Researcher: The site on this bacterial ATP-grasp fold RimK-type domain-containing protein mixes greasy side chains with charges and backbone polar groups. How does a minibinder cover the former without leaving the latter stranded?

The target is: MKEAGLPFPHTWSFPSLENVLGQHGVLSTLRFPLMIKSRYSHRGDVVDKVHNVEQLRALAGQWSHEPFILQEFAHGDGWDIKLWVIDQQSFAARRRTPLDANVPTEDFPIPREKLPSAWRSIALEIGRVFNLRLYGVDLIMAQQGPLIVDVNSFPGFRVVAGAEGALISLIERLVEERQVAV

The 64-residue starting binder is: MTRKELIRKRAKELLADPETAKAVAKYKKKPGNDLEDVVEVVAEFYEKQEEKLSLEGIYEKLNQ

Predicted complex (target, then binder):
């Protein structure tokens, strides 16, 4: 992402899979493996790793006419970092990177006082750039530093101690804001 | 299940939490503040958040 220097992996956007598959020049510049994400999925619902053009073509039967992104695959250190932001309050946990995306691993909460300032800054800046108040951010630790691999609007609430109070306060403010806007 | 139905389900699950329900109970006595109204407030908030994170929304930000 160009805005605010947020550490996203290299990302390409295309209006359709048929669009990119018909562009032989673009195909020859792709460096696999890549992550593919589709707009018709819920955030993170249809996310796949493709190792070559043939795997990309195999997805075309399902996604051929919908917008998608391709994103550089980033190698982490074996840990995913889960961040939750609730009205500018940040909460975090580490999770072992699962070998199978469908097999959950245990979260290890990071005490708020031990949250690295760089991670907190990344999380808060996403809220500023996208104008968000309640969101989750998934980071991995790549060789050159943290990379953002997902931003989502339905973060899990039960994993992180202390987040419940912030969430309740946000709900109270939302109700109050509706009453004032009348 | 549609996306809207999923969002409403998530809002109801959140508000069914005992501590959350207790916190918002003080608003139920005012006109327009019953539980279904609070569910709608939360669901509308989630919908707006989701629109900002849609692939189209991200694509627009990348093209600014």
């Amino acid at each position: 992402m160009k805005e605010a220097g947020l550490p996203f992996p290299h990302t390409w956007s295309f209006p359709s899979l048929e669009n990119v598959l018909g562009q032989h020049g673009v195909l020859s510049t792709l460096r696999f493996p890549l992550m593919i994400k589709s707009r018709y999925s819920h955030r993170g619902d249809v996310v796949d790793k493709v190792h070559n053009v043939e795997q990309l073509r195999a997805l075309a039967g399902q996604w051929s006419h919908e917008p998608f992104i391709l994103q550089e695959f980033a190698h982490g250190d074996g840990w995913d970092i889960k961040l939750w932001v609730i009205d500018q309050q940040s909460f975090a946990a580490r999770r072992r990177t699962p070998l199978d995306a469908n097999v959950p691993t245990e979260d290890f909460p990071i005490p708020r006082e031990k949250l690295p300032s760089a991670w907190r800054s990344i999380a808060l800046e996403i809220g500023r750039v996208f104008n968000l108040r309640l969101y989750g951010v998934d980071l991995i630790m790549a060789q050159q530093g943290p990379l953002i691999v997902d931003v989502n609007s339905f973060p899990g609430f039960r994993v992180v101690a202390g987040a419940e109070g912030a969430l309740i306060s946000l709900i109270e403010r939302l109700v109050e804001e509706r009453q004032v806007a009348v | 299940m549609t996306r809207k139905e999923l969002i409403r389900k998530r809002a109801k699950e959140l508000l069914a939490d005992p501590e959350t329900a207790k916190a918002v109970a003080k608003y139920k006595k005012k006109p327009g503040n019953d539980l279904e109204d609070v569910v709608e407030v939360v669901a509308e908030f989630y919908e707006k958040q989701e629109e900002k994170l849609s692939l189209e929304g991200i694509y627009e930000k990348l093209n600014q």

Modeller: We can compare variants, each against its parent, the best design so far. Every structure and binding verdict here is computed, not measured.

Researcher: What does E19→K + T20→V + I58→F do to the binder?

Modeller: It is predicted to bind more tightly and becomes the parent. K19 forms a salt bridge with target E164, and F58 nestles against target F8, F130 and V151, where isoleucine only grazed F130. V20 stays peripheral. Charge pairing and better hydrophobic filling could both contribute.

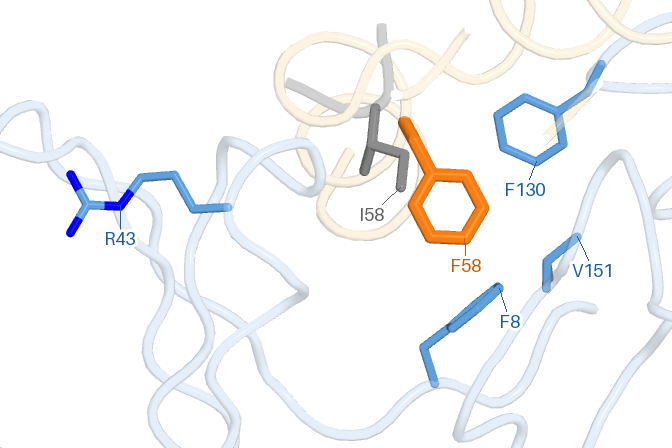
I58→F beside target F8, F130 and V151, with the old side chain gray, the new orange and target residues blue. Throughout, dashed lines are the polar contacts of just the one model drawn; some don't hold up in repeat predictions, and the text doesn't count them.

Researcher: And E44→K + F45→W?

Modeller: Predicted binding is much weaker. Lysine forfeits the salt bridge E44 made with target R178. W45 keeps phenylalanine's partners, target R133, L134, L170 and L174, so the bigger ring reaches nothing new. The lost bridge or crowding may be responsible.

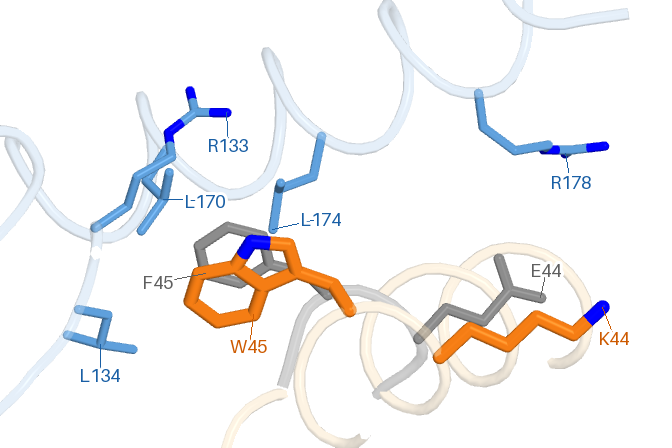
E44→K + F45→W near target R133, L134, L174 and R178.

Researcher: What about L6→K + E13→D + Q64→F?

Modeller: The prediction is essentially unchanged, so the parent stays. None of the new residues holds a steady contact. L6 had touched target F154, E13 had skimmed target F157, and Q64 had a backbone hydrogen bond to target K2; these seem dispensable.

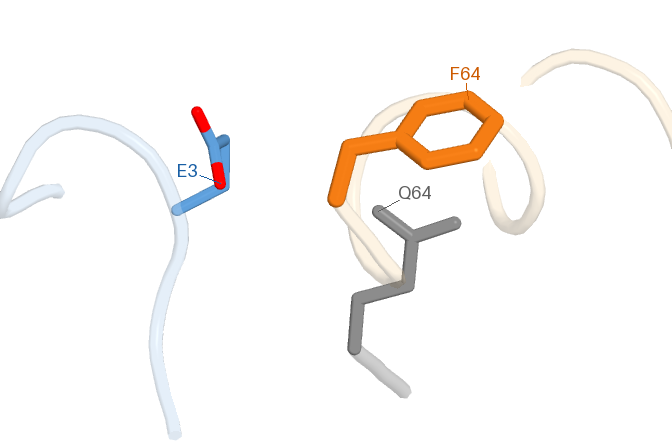
Q64→F near target E3, with the old binder overlaid on the new pose.

Researcher: How does R10→Q + Q49→I fare?

Modeller: This variant is predicted to bind more weakly. Q49 hydrogen-bonded to the target backbone at R133, L134 and S153; isoleucine fills that spot but cannot make such bonds. Q10 likewise lacks arginine's bond to the target F154 backbone. Unpartnered polar groups are a plausible cost.

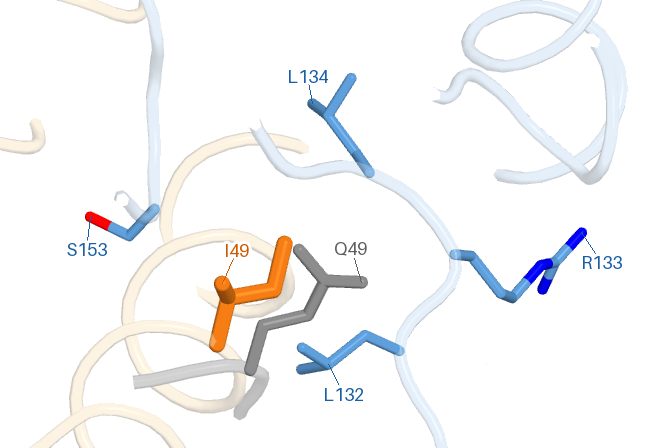
Q49→I beside target L132, R133, L134 and S153.

Researcher: And F45→L + L62→I?

Modeller: Tighter binding is predicted, making this the parent. L45 retains target R133, L134 and L174 while releasing L170, and I62 keeps target F8 while trading F130 for T11. Binder Y46 gains a hydrogen bond to the target P155 backbone, though R10 loses its own. Perhaps the smaller leucine lets its helix settle better.

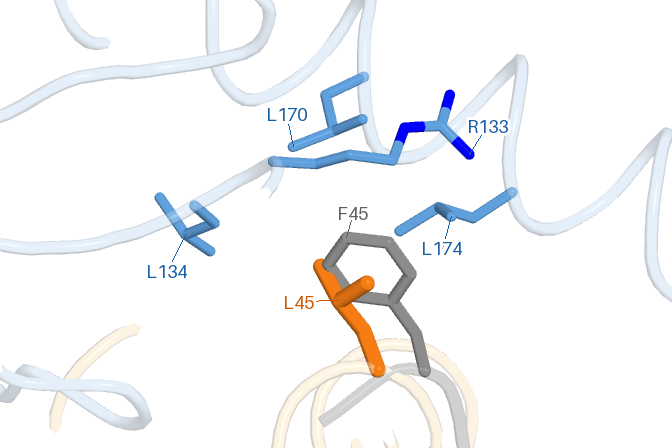
F45→L among target R133, L134, L170 and L174.

Researcher: What happens with Y27→E + Y46→S + F58→Y?

Modeller: It is predicted to bind far more weakly, and the pose shifts. Y27 lay against target I168 and E172; glutamate instead brings like charge near E172. S46 keeps target F154 but loses L134 and P155, including the hydrogen bond. Y58 still meets target F130 and adds neighbours, so I suspect the other two mutations.

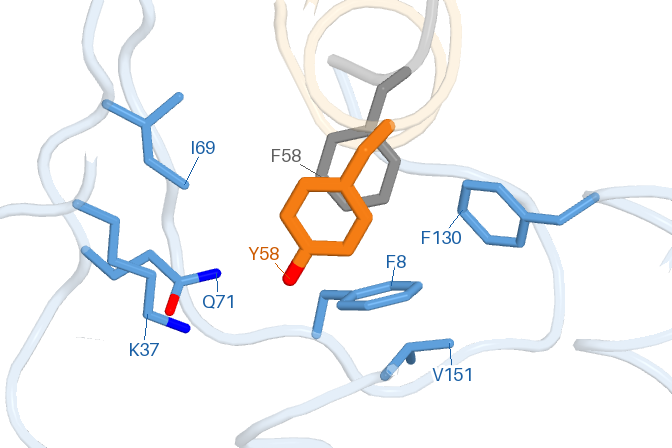
F58→Y near target F8, F130 and V151.

Researcher: And L53→I + L55→S?

Modeller: Predicted binding hardly moves, and the parent stands. I53 keeps target L132, V151 and S153 but lets go of F130. L55 only brushed target R39, so serine has little to lose.

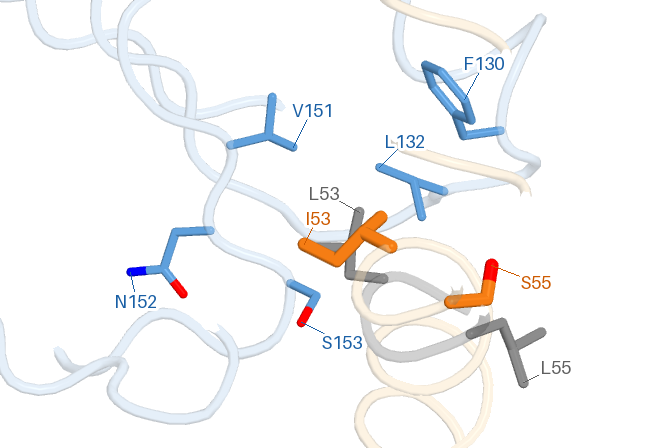
L53→I + L55→S near target F130, L132, V151 and S153.

Researcher: What of E40→Q + V41→F?

Modeller: No real change is predicted, so neither is kept. F41 adds target R178 to valine's L174 and V175, but binder V42 loses target I171, possibly offsetting that. E40 was scarcely engaged, and Q40 has no lasting partner.

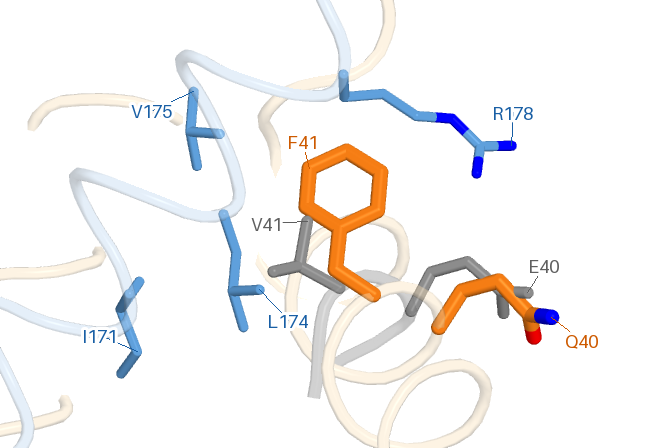
E40→Q + V41→F beside target L174, V175 and R178.

Researcher: And E50→Y + L53→F?

Modeller: It is expected to bind about as tightly as the parent, which remains. Y50 still touches target F154 but drops glutamate's hydrogen bond to S153. F53 keeps target F130, L132 and S153 and loses V151. The added rings bring no evident benefit.

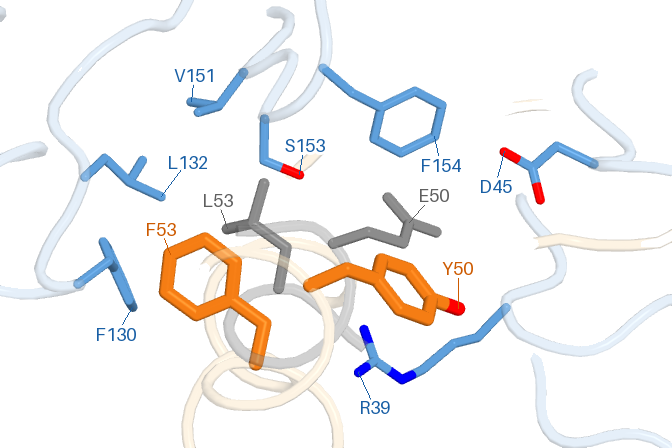
E50→Y + L53→F near target F130, L132, S153 and F154.

Researcher: How about D17→M + L55→P?

Modeller: This pair is predicted to bind more tightly and is carried forward. D17 touched target V159, whereas M17 stretches across F157, E164 and L167, putting a flexible, greasy chain where a charge was. P55 rests on target F68, which leucine missed, and proline often suits the beginning of a helix. Either could matter.

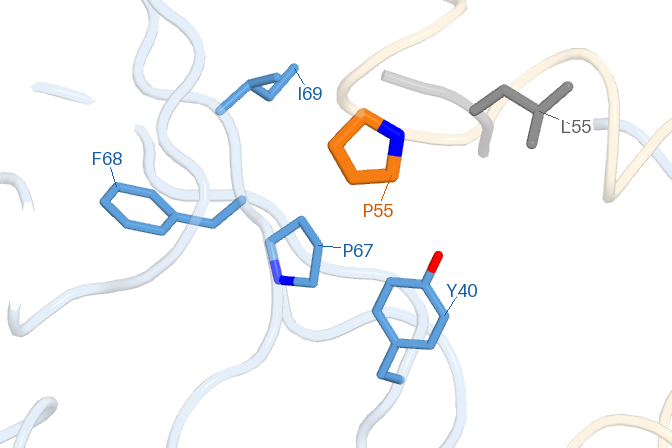
L55→P near target P67, F68 and I69, with the old binder overlaid on the new pose.

Researcher: And Y27→M + V41→I?

Modeller: The prediction is for tighter binding, so this becomes the parent. M27 lies against target I171 and E172, where tyrosine had most recently touched V175. I41 picks up V175 while holding L174 and R178. Together they seem to cover this target helix more snugly.

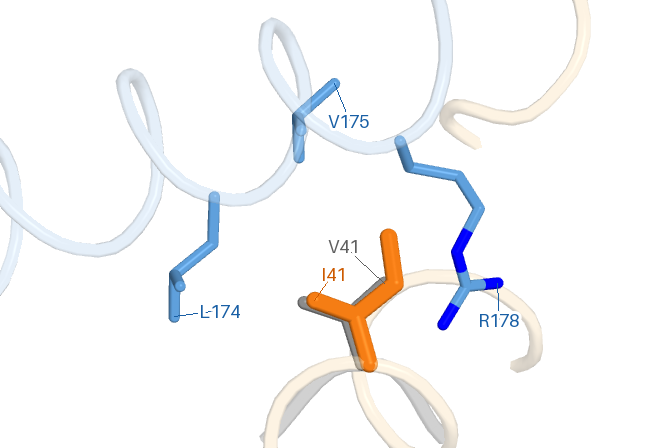
V41→I against target L174, V175 and R178.

Researcher: What does M27→P + N63→Q do?

Modeller: It is predicted to bind much more weakly, with no reliable placement on the target. Proline removes the methionine that reached target I171 and E172 and may distort the binder's second helix. N63 only grazed target E3, making it the less likely cause.

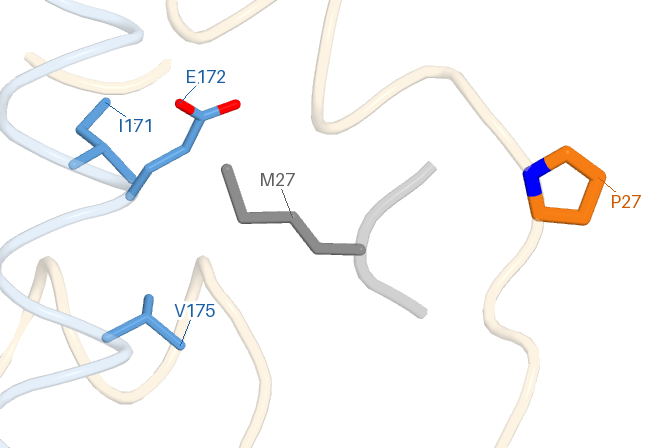
M27→P near target I171, E172 and V175, with the variant overlaid on the parent's pose.

Researcher: And L6→Y + K12→L?

Modeller: Predicted binding stays level, and the parent is retained. Y6 keeps target F154 and adds R43, but binder R3 slips off F154 and Y46 loses its hydrogen bond. Position 12 stays clear of the target either way.

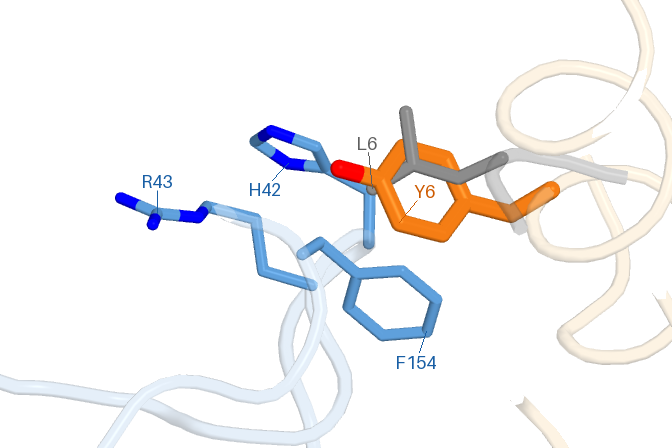
L6→Y beside target H42, R43 and F154.

Researcher: What about K19→D + L45→Y + L53→I?

Modeller: Weaker binding is predicted. Aspartate replaces lysine beside target E164, setting acid against acid. Y45 gains a hydrogen bond to the target R133 backbone but loses L134. I53 keeps leucine's contacts and appeared earlier without evident harm, so repulsion or the larger ring seems likelier to blame.

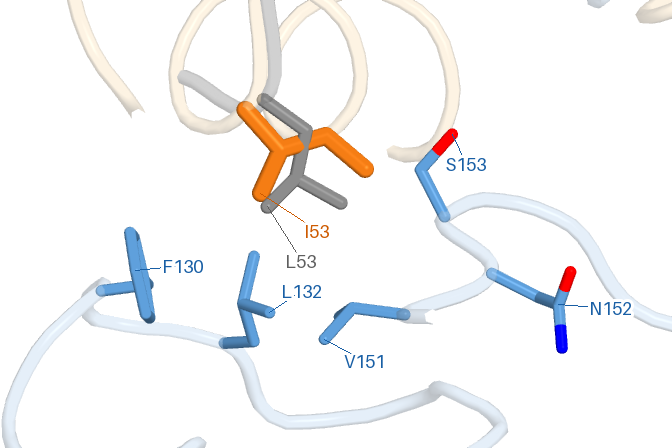
L53→I near target F130, V151 and S153.

Researcher: And L6→R + L14→F + L53→F?

Modeller: The variant is predicted to bind more weakly. R6 exchanges target F154 for a salt bridge with D45, F53 adds target R39, and F14 keeps target L167 but swaps F157 for L134. The contacts offer no clear explanation, although earlier tolerance at positions 6 and 53 casts suspicion on F14.

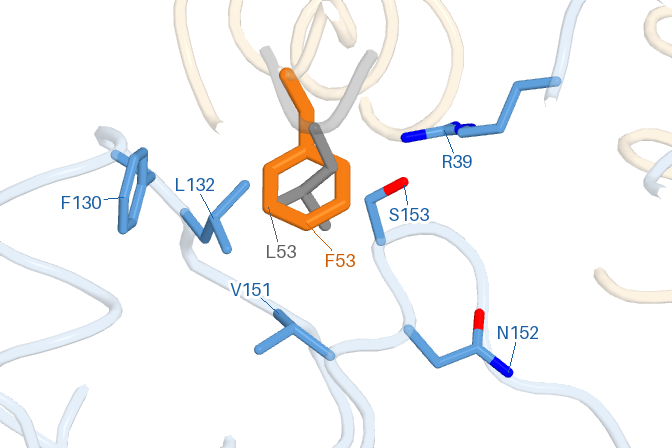
L53→F near target R39, F130, V151 and S153.

Researcher: How does L6→Y + K52→R compare?

Modeller: It comes out roughly even in predicted binding and is not adopted. R52 hydrogen-bonds to the backbone of target N131, which lysine only skimmed. Y6 holds target F154 as leucine did, while binder R3 and Y46 suffer the same losses seen with Y6 before.

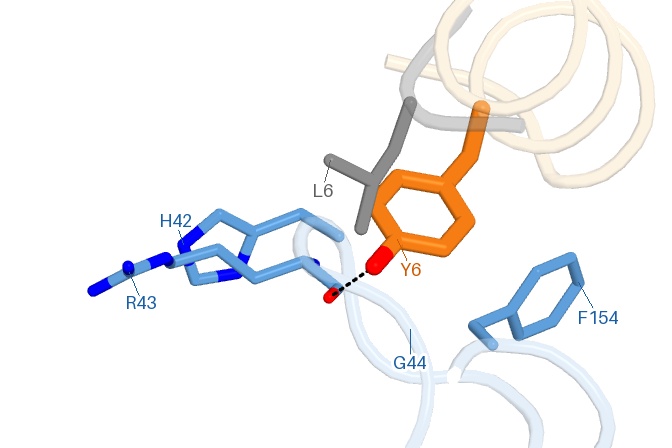
L6→Y near target R43, G44 and F154.

Researcher: And I41→L + V42→N + Q49→R?

Modeller: Far weaker binding is predicted, and no dependable pose emerges. The parent's I41 covered target L174, V175 and R178, V42 sat near target L134 and I171, and Q49 bonded to the target backbone. Polar asparagine may suit its greasy surroundings poorly, and arginine may be too long to replace glutamine, but their effects cannot be separated.

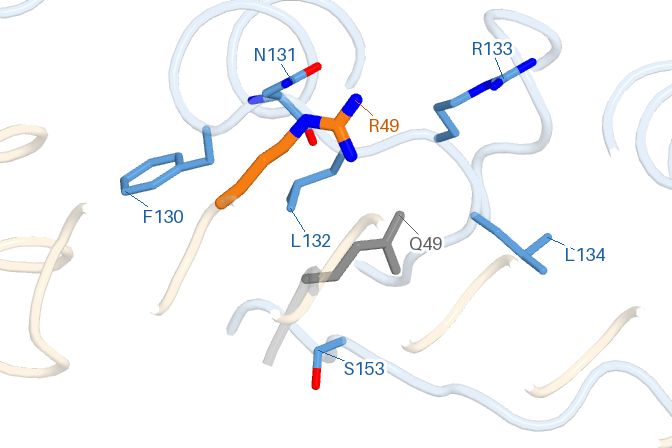
Q49→R near target L132, R133, L134 and S153, with the variant overlaid on the parent's pose.

Researcher: Which design is best overall?

Modeller: The one carrying D17→M + E19→K + T20→V + Y27→M + V41→I + F45→L + L55→P + I58→F + L62→I. It is predicted to bind far more tightly than the start, with a confidently modelled interface.

Its sequence is: MTRKELIRKRAKELLAMPKVAKAVAKMKKKPGNDLEDVVEIVAELYEKQEEKLSPEGFYEKINQ

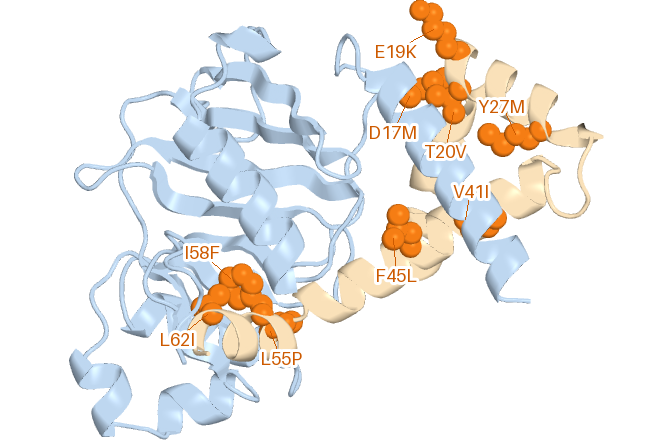
The final complex, with the target pale blue, the binder pale orange and side chains changed from the start as orange spheres.

Researcher: So what does this target want from a binder?

Modeller: The predictions favor broad hydrophobic coverage with well-placed polar partners, though mutations came in groups, so individual credit is inferred. Along the target helix from E164 to R178, they favor nonpolar chains such as binder L14, M17, M27, I41 and L45. Binder F58 and I62 cover the patch around target F8, P55 meets target F68, and Y46 lies against target L134 and F154.

Among polar groups, they favor binder Q49 for the target backbone at R133, L134 and S153, E44 opposite target R178, and K19 beside target E164. Binder positions 6 and 53 appear more forgiving. The things to avoid are acids facing target E164 or E172, proline at binder position 27, large rings at 45, a small residue at 46, and replacements for Q49 that give up its backbone hydrogen bonds.